Tuning a nanobody against a Cytophagales response regulatory domain-containing protein

The target is a response regulatory domain-containing protein from Cytophagales: MADTKTILIAEDSSVILNLTKKILELQNYKIVTAKNGREVLNQVEKQKIDAILMDLNIPIKNGMDCTREIRNHENKEIAGVPIIAVTGNANNYTMEEFKEAGINAYLPKPLDFDMLVQTVKQYVS

The starting nanobody, numbered sequentially like the target, is: QVQLVESGGGLVQAGGSLRLSCTASGRTSSLVVIAWFRQAPGKERDRVSAITGMFSNTWYHDSVKGRFTISRDNAKNTVYLQMNSLKPEDTAVYYCAAYESSPNSITVKYAYWGQGTQVTVSS

The predicted pose of the binder on its target:
Amino acid sequence: MADTKTILIAEDSSVILNLTKKILELQNYKIVTAKNGREVLNQVEKQKIDAILMDLNIPIKNGMDCTREIRNHENKEIAGVPIIAVTGNANNYTMEEFKEAGINAYLPKPLDFDMLVQTVKQYVS
Amino acid sequence: QVQLVESGGGLVQAGGSLRLSCTASGRTSSLVVIAWFRQAPGKERDRVSAITGMFSNTWYHDSVKGRFTISRDNAKNTVYLQMNSLKPEDTAVYYCAAYESSPNSITVKYAYWGQGTQVTVSS
């Protein structure tokens, strides 16, 4: 039985979110969206998420803090979910900060959609 | 600003190998993606491979997947393209290009380009 993979896109820009959603839907993923960090945490509780595209600059709870909270979750499937950081401010972060928070991969803004598709496939396979 | 300089091009027989180097100098910490492009005579410039600065996430065009490998040496500010099993169709001028992070842009634009290095693959 083929399983449809579910990708959570955490992004507060409607333009970027809609473009990213369309690209990934063409790859036959189910898309769940969140516009702030509280919505991210709600969605990982509500349903199985196979990977998260986490914009680090989302309101209420930023993407780094969301990642840390997910990694501390009692449910190991939730705590282990692949998290791909997305940021337009890469110079604000070090590799060590990403690893300490539990980030698995990184895609800079502006998003290269070829690299996006390939990176998501790597983590949900 | 940023300068990109390619090296390692040349003439090689089909089935052979070459390694291209792209060395970046100047304000290089702002570069988030470095890529190799190629342009054959009469054709459009196509992206061959790309690599990110952090996590070294890579991308390959289908026509080179399995034959070409992109890698980087951060200490030398250098990106390499190892080209194996070369074909006459790989004949082109190869360009290194890079772009910076932008929080507000939705369009990828390669702002920095090298002058190119010729690769010629003879049958």

All structures and outcomes here are computed predictions, untested by experiment.

Q: True or false: Ser105Asp in the binder's CDR3 changes binding very little compared with the template, meaning the best design so far?

A: True, as predicted. Serine grazes target Pro110 and aspartate rests against it more fully, to no evident benefit.

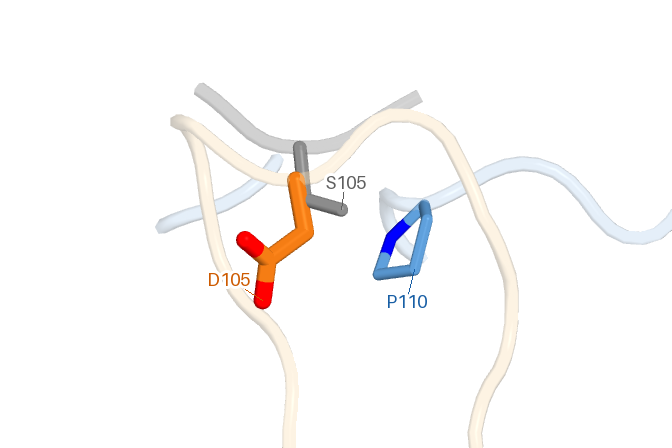
Ser105Asp beside target Pro110, with the old side chain gray, the new one orange and target residues blue. In every panel, a dashed line is a polar contact in that particular model; the text goes by what most predictions agree on, which may be fewer bonds.

Q: Would you keep or drop a variant with Ser29Thr in CDR1 and Thr107Ile in CDR3?

A: Either way; predicted binding holds steady, so the template stays. Before and after, binder position 29 only brushes target Asn91 and position 107 only brushes target Pro110.

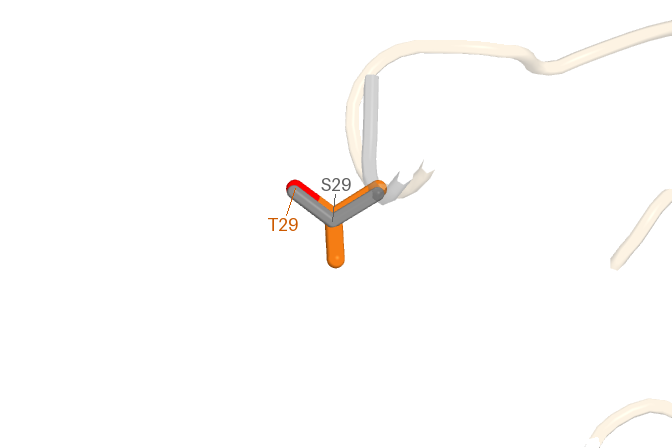
Ser29Thr, with no target residue near enough to draw.

Q: Would Ser29His hurt how this binder sticks to the target?

A: No, it is expected to have no real effect. Even the larger histidine only skims target Asn91.

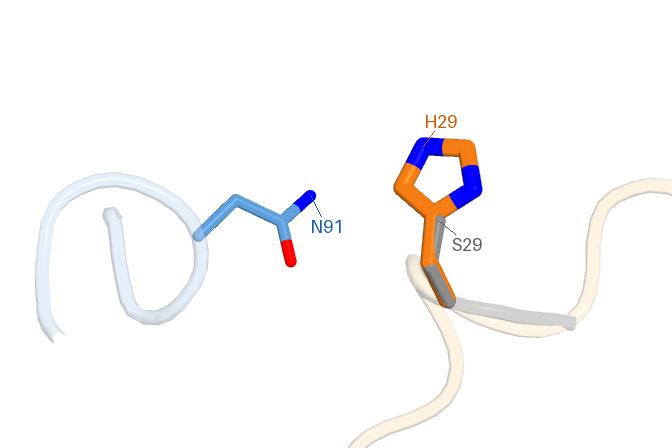
Ser29His beside target Asn91.

Q: How do Asn57Asp in CDR2 and Tyr99Phe and Val108Ile in CDR3 together alter the interaction?

A: The predicted interaction is greatly diminished. Binder Asn57 lies loosely against target Tyr106, Leu107, Met115 and Thr119, an uncharged patch that may tolerate aspartate poorly. The binder's ring at 99 also moves from target Pro110 to Pro108, and binder Phe55 loses target Met95, so the cause is uncertain.

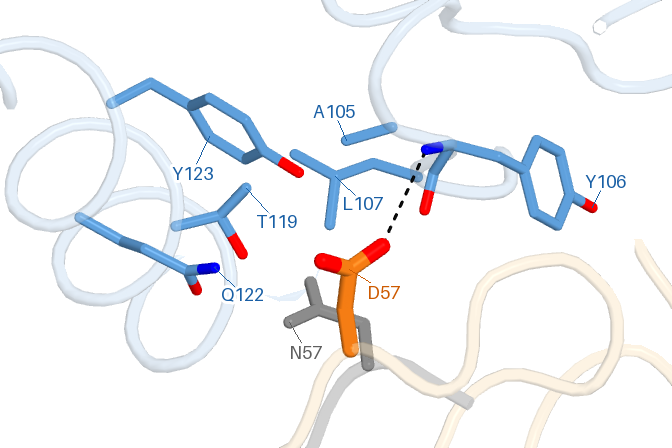
Asn57Asp among target Tyr106, Leu107, Thr119 and Gln122.

Q: Is Val108Ile alone an improvement or a regression over the template?

A: Neither; modelled binding is on par. Both side chains lie against target Pro110 and Asp112. This points to Asn57Asp, Tyr99Phe or the combination as the source of the previous loss.

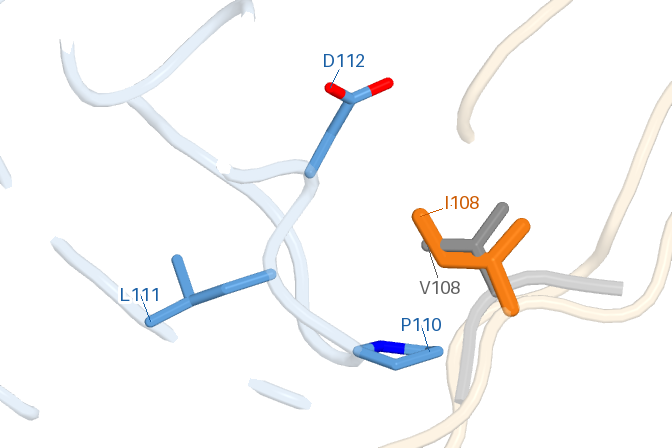
Val108Ile beside target Pro110, Leu111 and Asp112.

Q: True or false: Trp59Asn in CDR2, with Val108Asn, changes binding very little?

A: False; predicted binding deteriorates. Binder Trp59 covers Asp114, Met115 and Gln118 on a target helix. Asparagine keeps Met115 and hydrogen-bonds to Gln118 but gives up Asp114, while binder position 108 loses target Asp112. New polar contacts apparently cannot repay the lost packing.

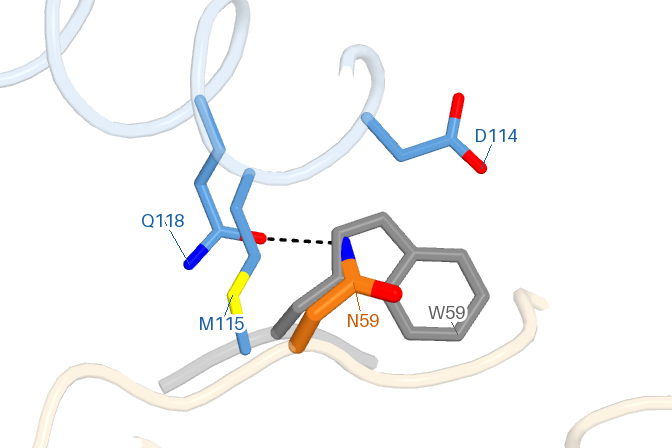
Trp59Asn against target Asp114, Met115 and Gln118.

Q: Would you keep or drop the CDR3 variant with Tyr99Trp, Ser102Thr and Ser105Pro?

A: Either way; computed binding hardly shifts, and the template stands. Tryptophan extends beyond target Pro110 to Pro108 and Asp112, but binder positions 101 and 102 lose their hydrogen bonds to the backbone of target Lys109. Gains and losses may cancel.

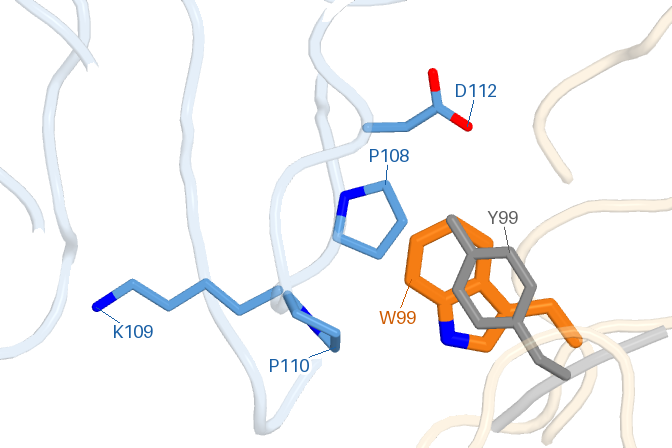
Tyr99Trp beside target Pro108, Lys109, Pro110 and Asp112.

Q: Would Thr58Ser with Trp59Arg, both in CDR2, hurt binding?

A: Yes, it is predicted to hurt badly. In the template, binder Thr58 hydrogen-bonds through its backbone to target Gln118, and Trp59 lies on the same target helix. The variant cannot be placed reliably, so its contacts are unknown, but a flexible, charged arginine is plausibly a poor substitute for a broad ring.

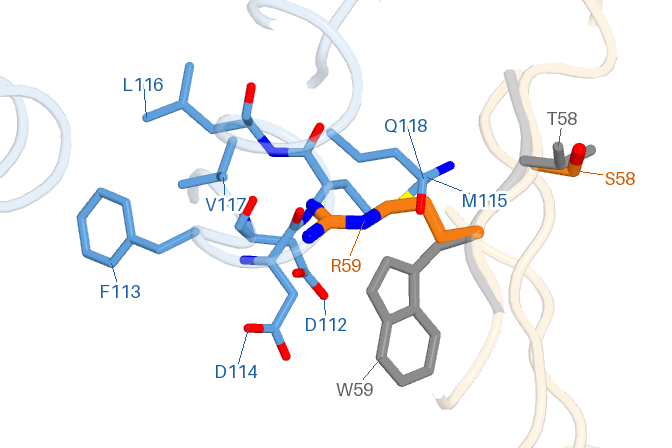
Trp59Arg and Thr58Ser, laid onto the template's pose, near target Asp114, Met115 and Gln118.

Q: How do Asn57Thr in CDR2 and Ser101Ala in CDR3 alter the interaction?

A: The predicted interaction is enhanced, and this variant becomes the template. Where asparagine makes only glancing contacts, binder Thr57 hydrogen-bonds to the backbone of Tyr106 on a target strand. Binder Ala101 gives up serine's bonds to the backbone of target Gly88 and Lys109, while the backbone of binder Ser29 gains one to target Asn91. The bond to the strand may drive the gain, though neither mutation is tested alone.

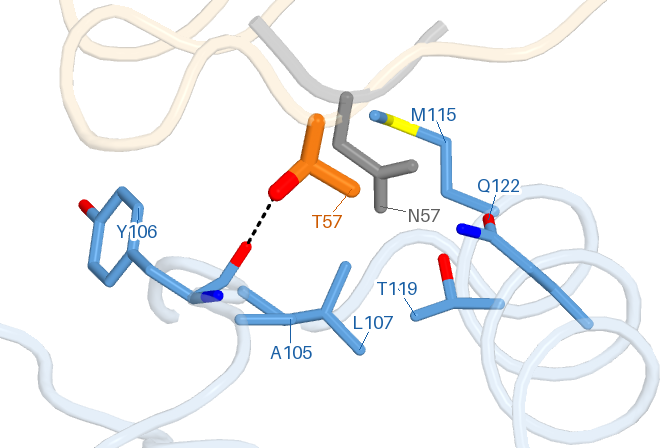
Asn57Thr among target Ala105, Tyr106, Leu107 and Met115.

Q: Is combining Val33Ile in CDR1, Thr52Val in CDR2 and Tyr99Asn an improvement or a regression?

A: A predicted regression. Binder Ile33 keeps valine's contacts with target Pro108 and Met115, and binder Val52 also reaches Met115, but binder Asn99 loses the ring's hold on target Pro110. The missing ring or the missing threonine hydroxyl could be responsible.

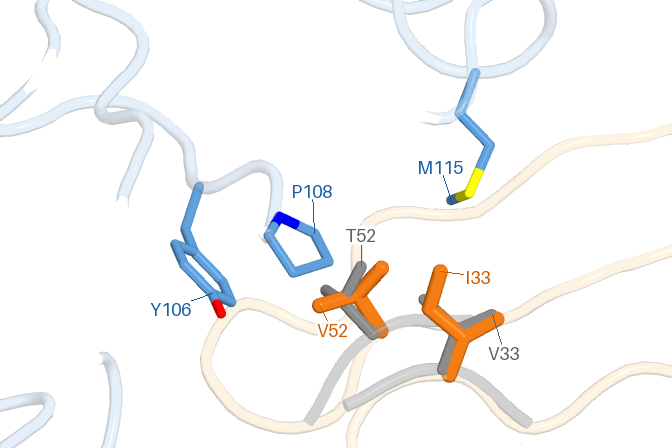
Thr52Val and Val33Ile beside target Tyr106, Pro108 and Met115.

Q: True or false: Phe55Asp in CDR2, with Tyr99His and Ala101Pro, changes binding very little?

A: False; modelled binding weakens. Binder Phe55 nestles among target Met95, Phe98, Ile103, Asn104, Ala105 and Tyr106, whereas aspartate finds no lasting contact. Binder His99 retains target Pro110 and binder Pro101 meets target Gly88, so the likeliest cause is offering a charge to a largely hydrophobic patch.

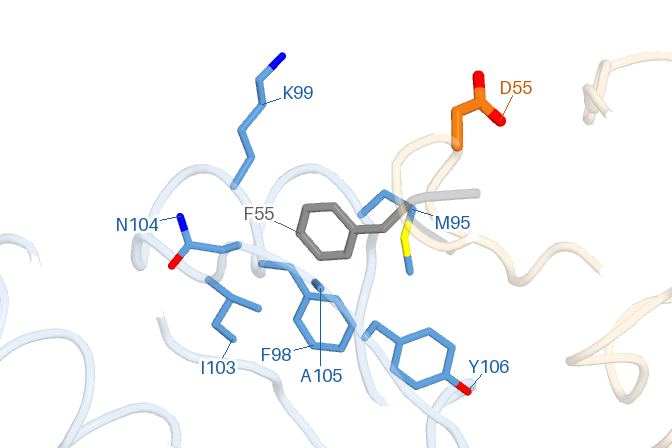
Phe55Asp among target Met95, Phe98, Ile103 and Tyr106.

Q: Would you keep or drop Thr52Ile on its own?

A: Drop it; predicted binding suffers. Isoleucine keeps target Tyr106 and Pro108 and adds Leu107 and Met115. However, binder Thr57 loses its hydrogen bond, and binder Val33 and Tyr99 lose target Met115 and Pro110 respectively. Together with the variant containing Thr52Val, this suggests that a small, polar side chain suits the position best.

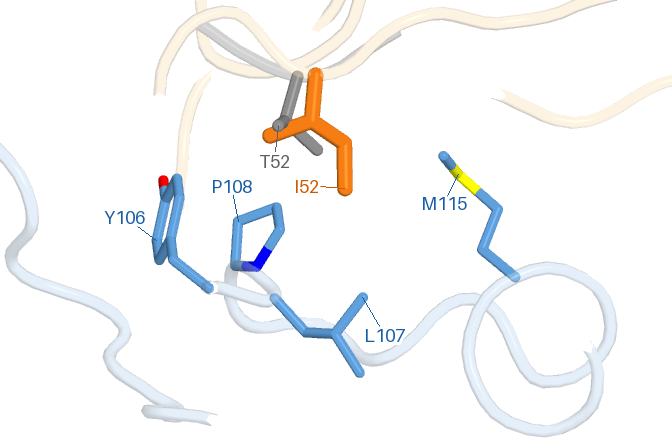
Thr52Ile against target Tyr106, Leu107, Pro108 and Met115.

Q: Would Glu100Leu, Ser102Pro and Ile106Ser, all in CDR3, hurt binding?

A: No, little effect is predicted. Binder Pro102 loses the backbone hydrogen bond to target Lys109, and binder Ser106 lets go of target Val15 and Leu19. These losses do not explain the level result, unless those contacts contribute little.

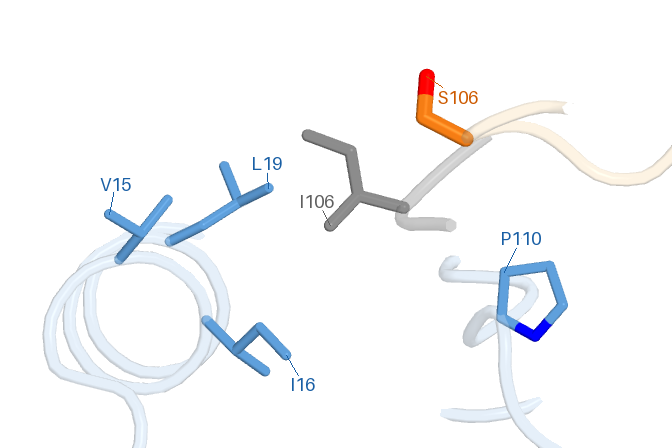
Ile106Ser near target Val15, Ile16, Leu19 and Pro110.

Q: How does Met54Phe in CDR2 alter the interaction?

A: The computed interaction is stronger, and the mutation joins the template. Phenylalanine keeps methionine's contacts with target Thr94, Met95, Phe98 and Tyr106 and adds Tyr93. A rigid ring probably fills this aromatic-rich surface better than a flexible chain. Binder Tyr99 also gains a hydrogen bond to the backbone of target Pro110.

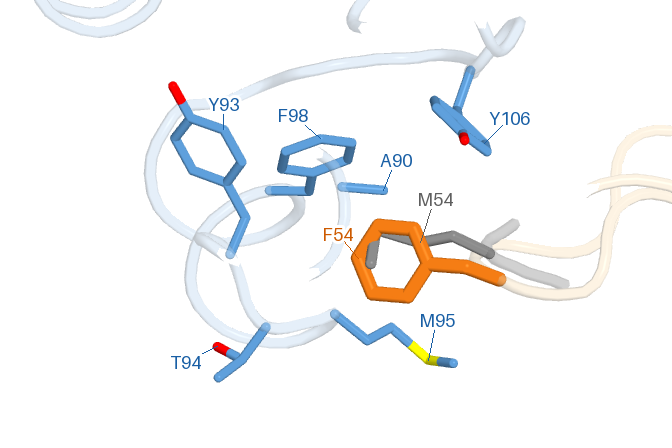
Met54Phe among target Tyr93, Met95, Phe98 and Tyr106.

Q: Is combining Ile34Met in CDR1, Gly53Thr in CDR2 and Tyr99Trp an improvement or a regression?

A: A predicted improvement, and all three enter the template. Binder Trp99 loses tyrosine's hydrogen bond but spans target Pro108 and Pro110, and aromatic rings often stack well on prolines. Binder Trp59 gains a hydrogen bond to the backbone of target Asp114. Binder positions 34 and 53 make no lasting target contact before or after, but may shape the loops. Since the earlier variant containing Tyr99Trp comes out level, tryptophan cannot take sole credit.

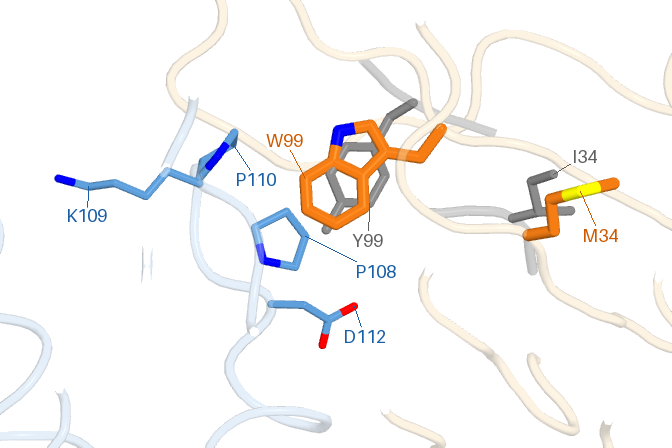
Tyr99Trp and Ile34Met, with target Pro108, Lys109, Pro110 and Asp112.

Q: True or false: Phe55Gly changes binding very little?

A: False; predicted binding deteriorates sharply. Glycine has no side chain to set against target Met95, Phe98, Ile103 and Tyr106. The binder shifts position, and its Phe54 loses target Ala90 and Tyr93, suggesting that Phe55 anchors the loop.

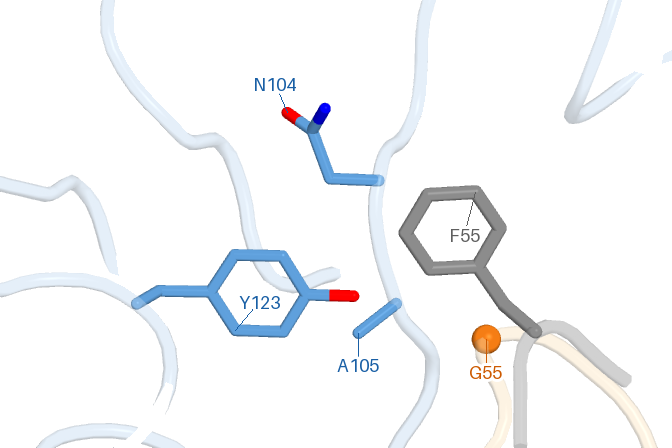
Phe55Gly, with the old binder laid onto the new pose, near target Asn104, Ala105 and Tyr123.

The best design overall carries Ile34Met, Gly53Thr, Met54Phe, Asn57Thr, Tyr99Trp and Ser101Ala, and is predicted to bind far better than the starting nanobody: QVQLVESGGGLVQAGGSLRLSCTASGRTSSLVVMAWFRQAPGKERDRVSAITTFFSTTWYHDSVKGRFTISRDNAKNTVYLQMNSLKPEDTAVYYCAAWEASPNSITVKYAYWGQGTQVTVSS

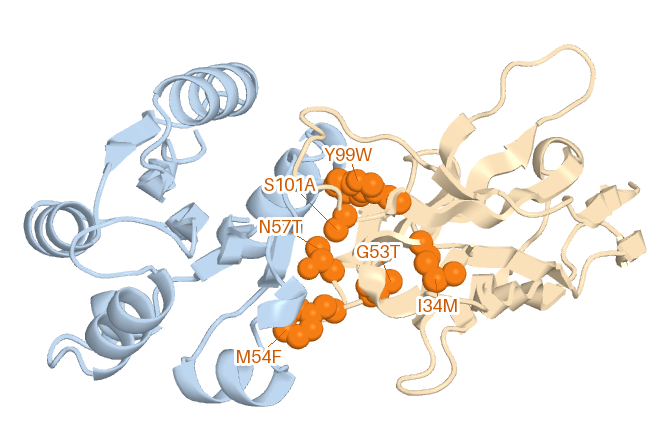
The final complex, with the target pale blue, the binder pale orange and the mutated side chains as orange spheres.

The predictions favor an interface carried mainly by CDR2. Phenylalanines at binder positions 54 and 55 cover the hydrophobic patch around target Met95, Phe98 and Tyr106, and tryptophan at 59 lies along the target helix bearing Met115 and Gln118. Threonine suits binder positions 52 and 57, the latter bonding to the backbone of target Tyr106. In CDR3, an aromatic ring at 99 suits target Pro108 and Pro110, while the binder's framework Arg47, never varied, forms a salt bridge with target Asp112.

Binder positions 29, 102 and 105 to 107 appear tolerant. The predictions argue most directly against removing the ring at 55 or placing isoleucine at 52. On the evidence of combined mutations, they also discourage replacing Trp59, putting aspartate at 55 or 57, or shrinking position 99 to asparagine.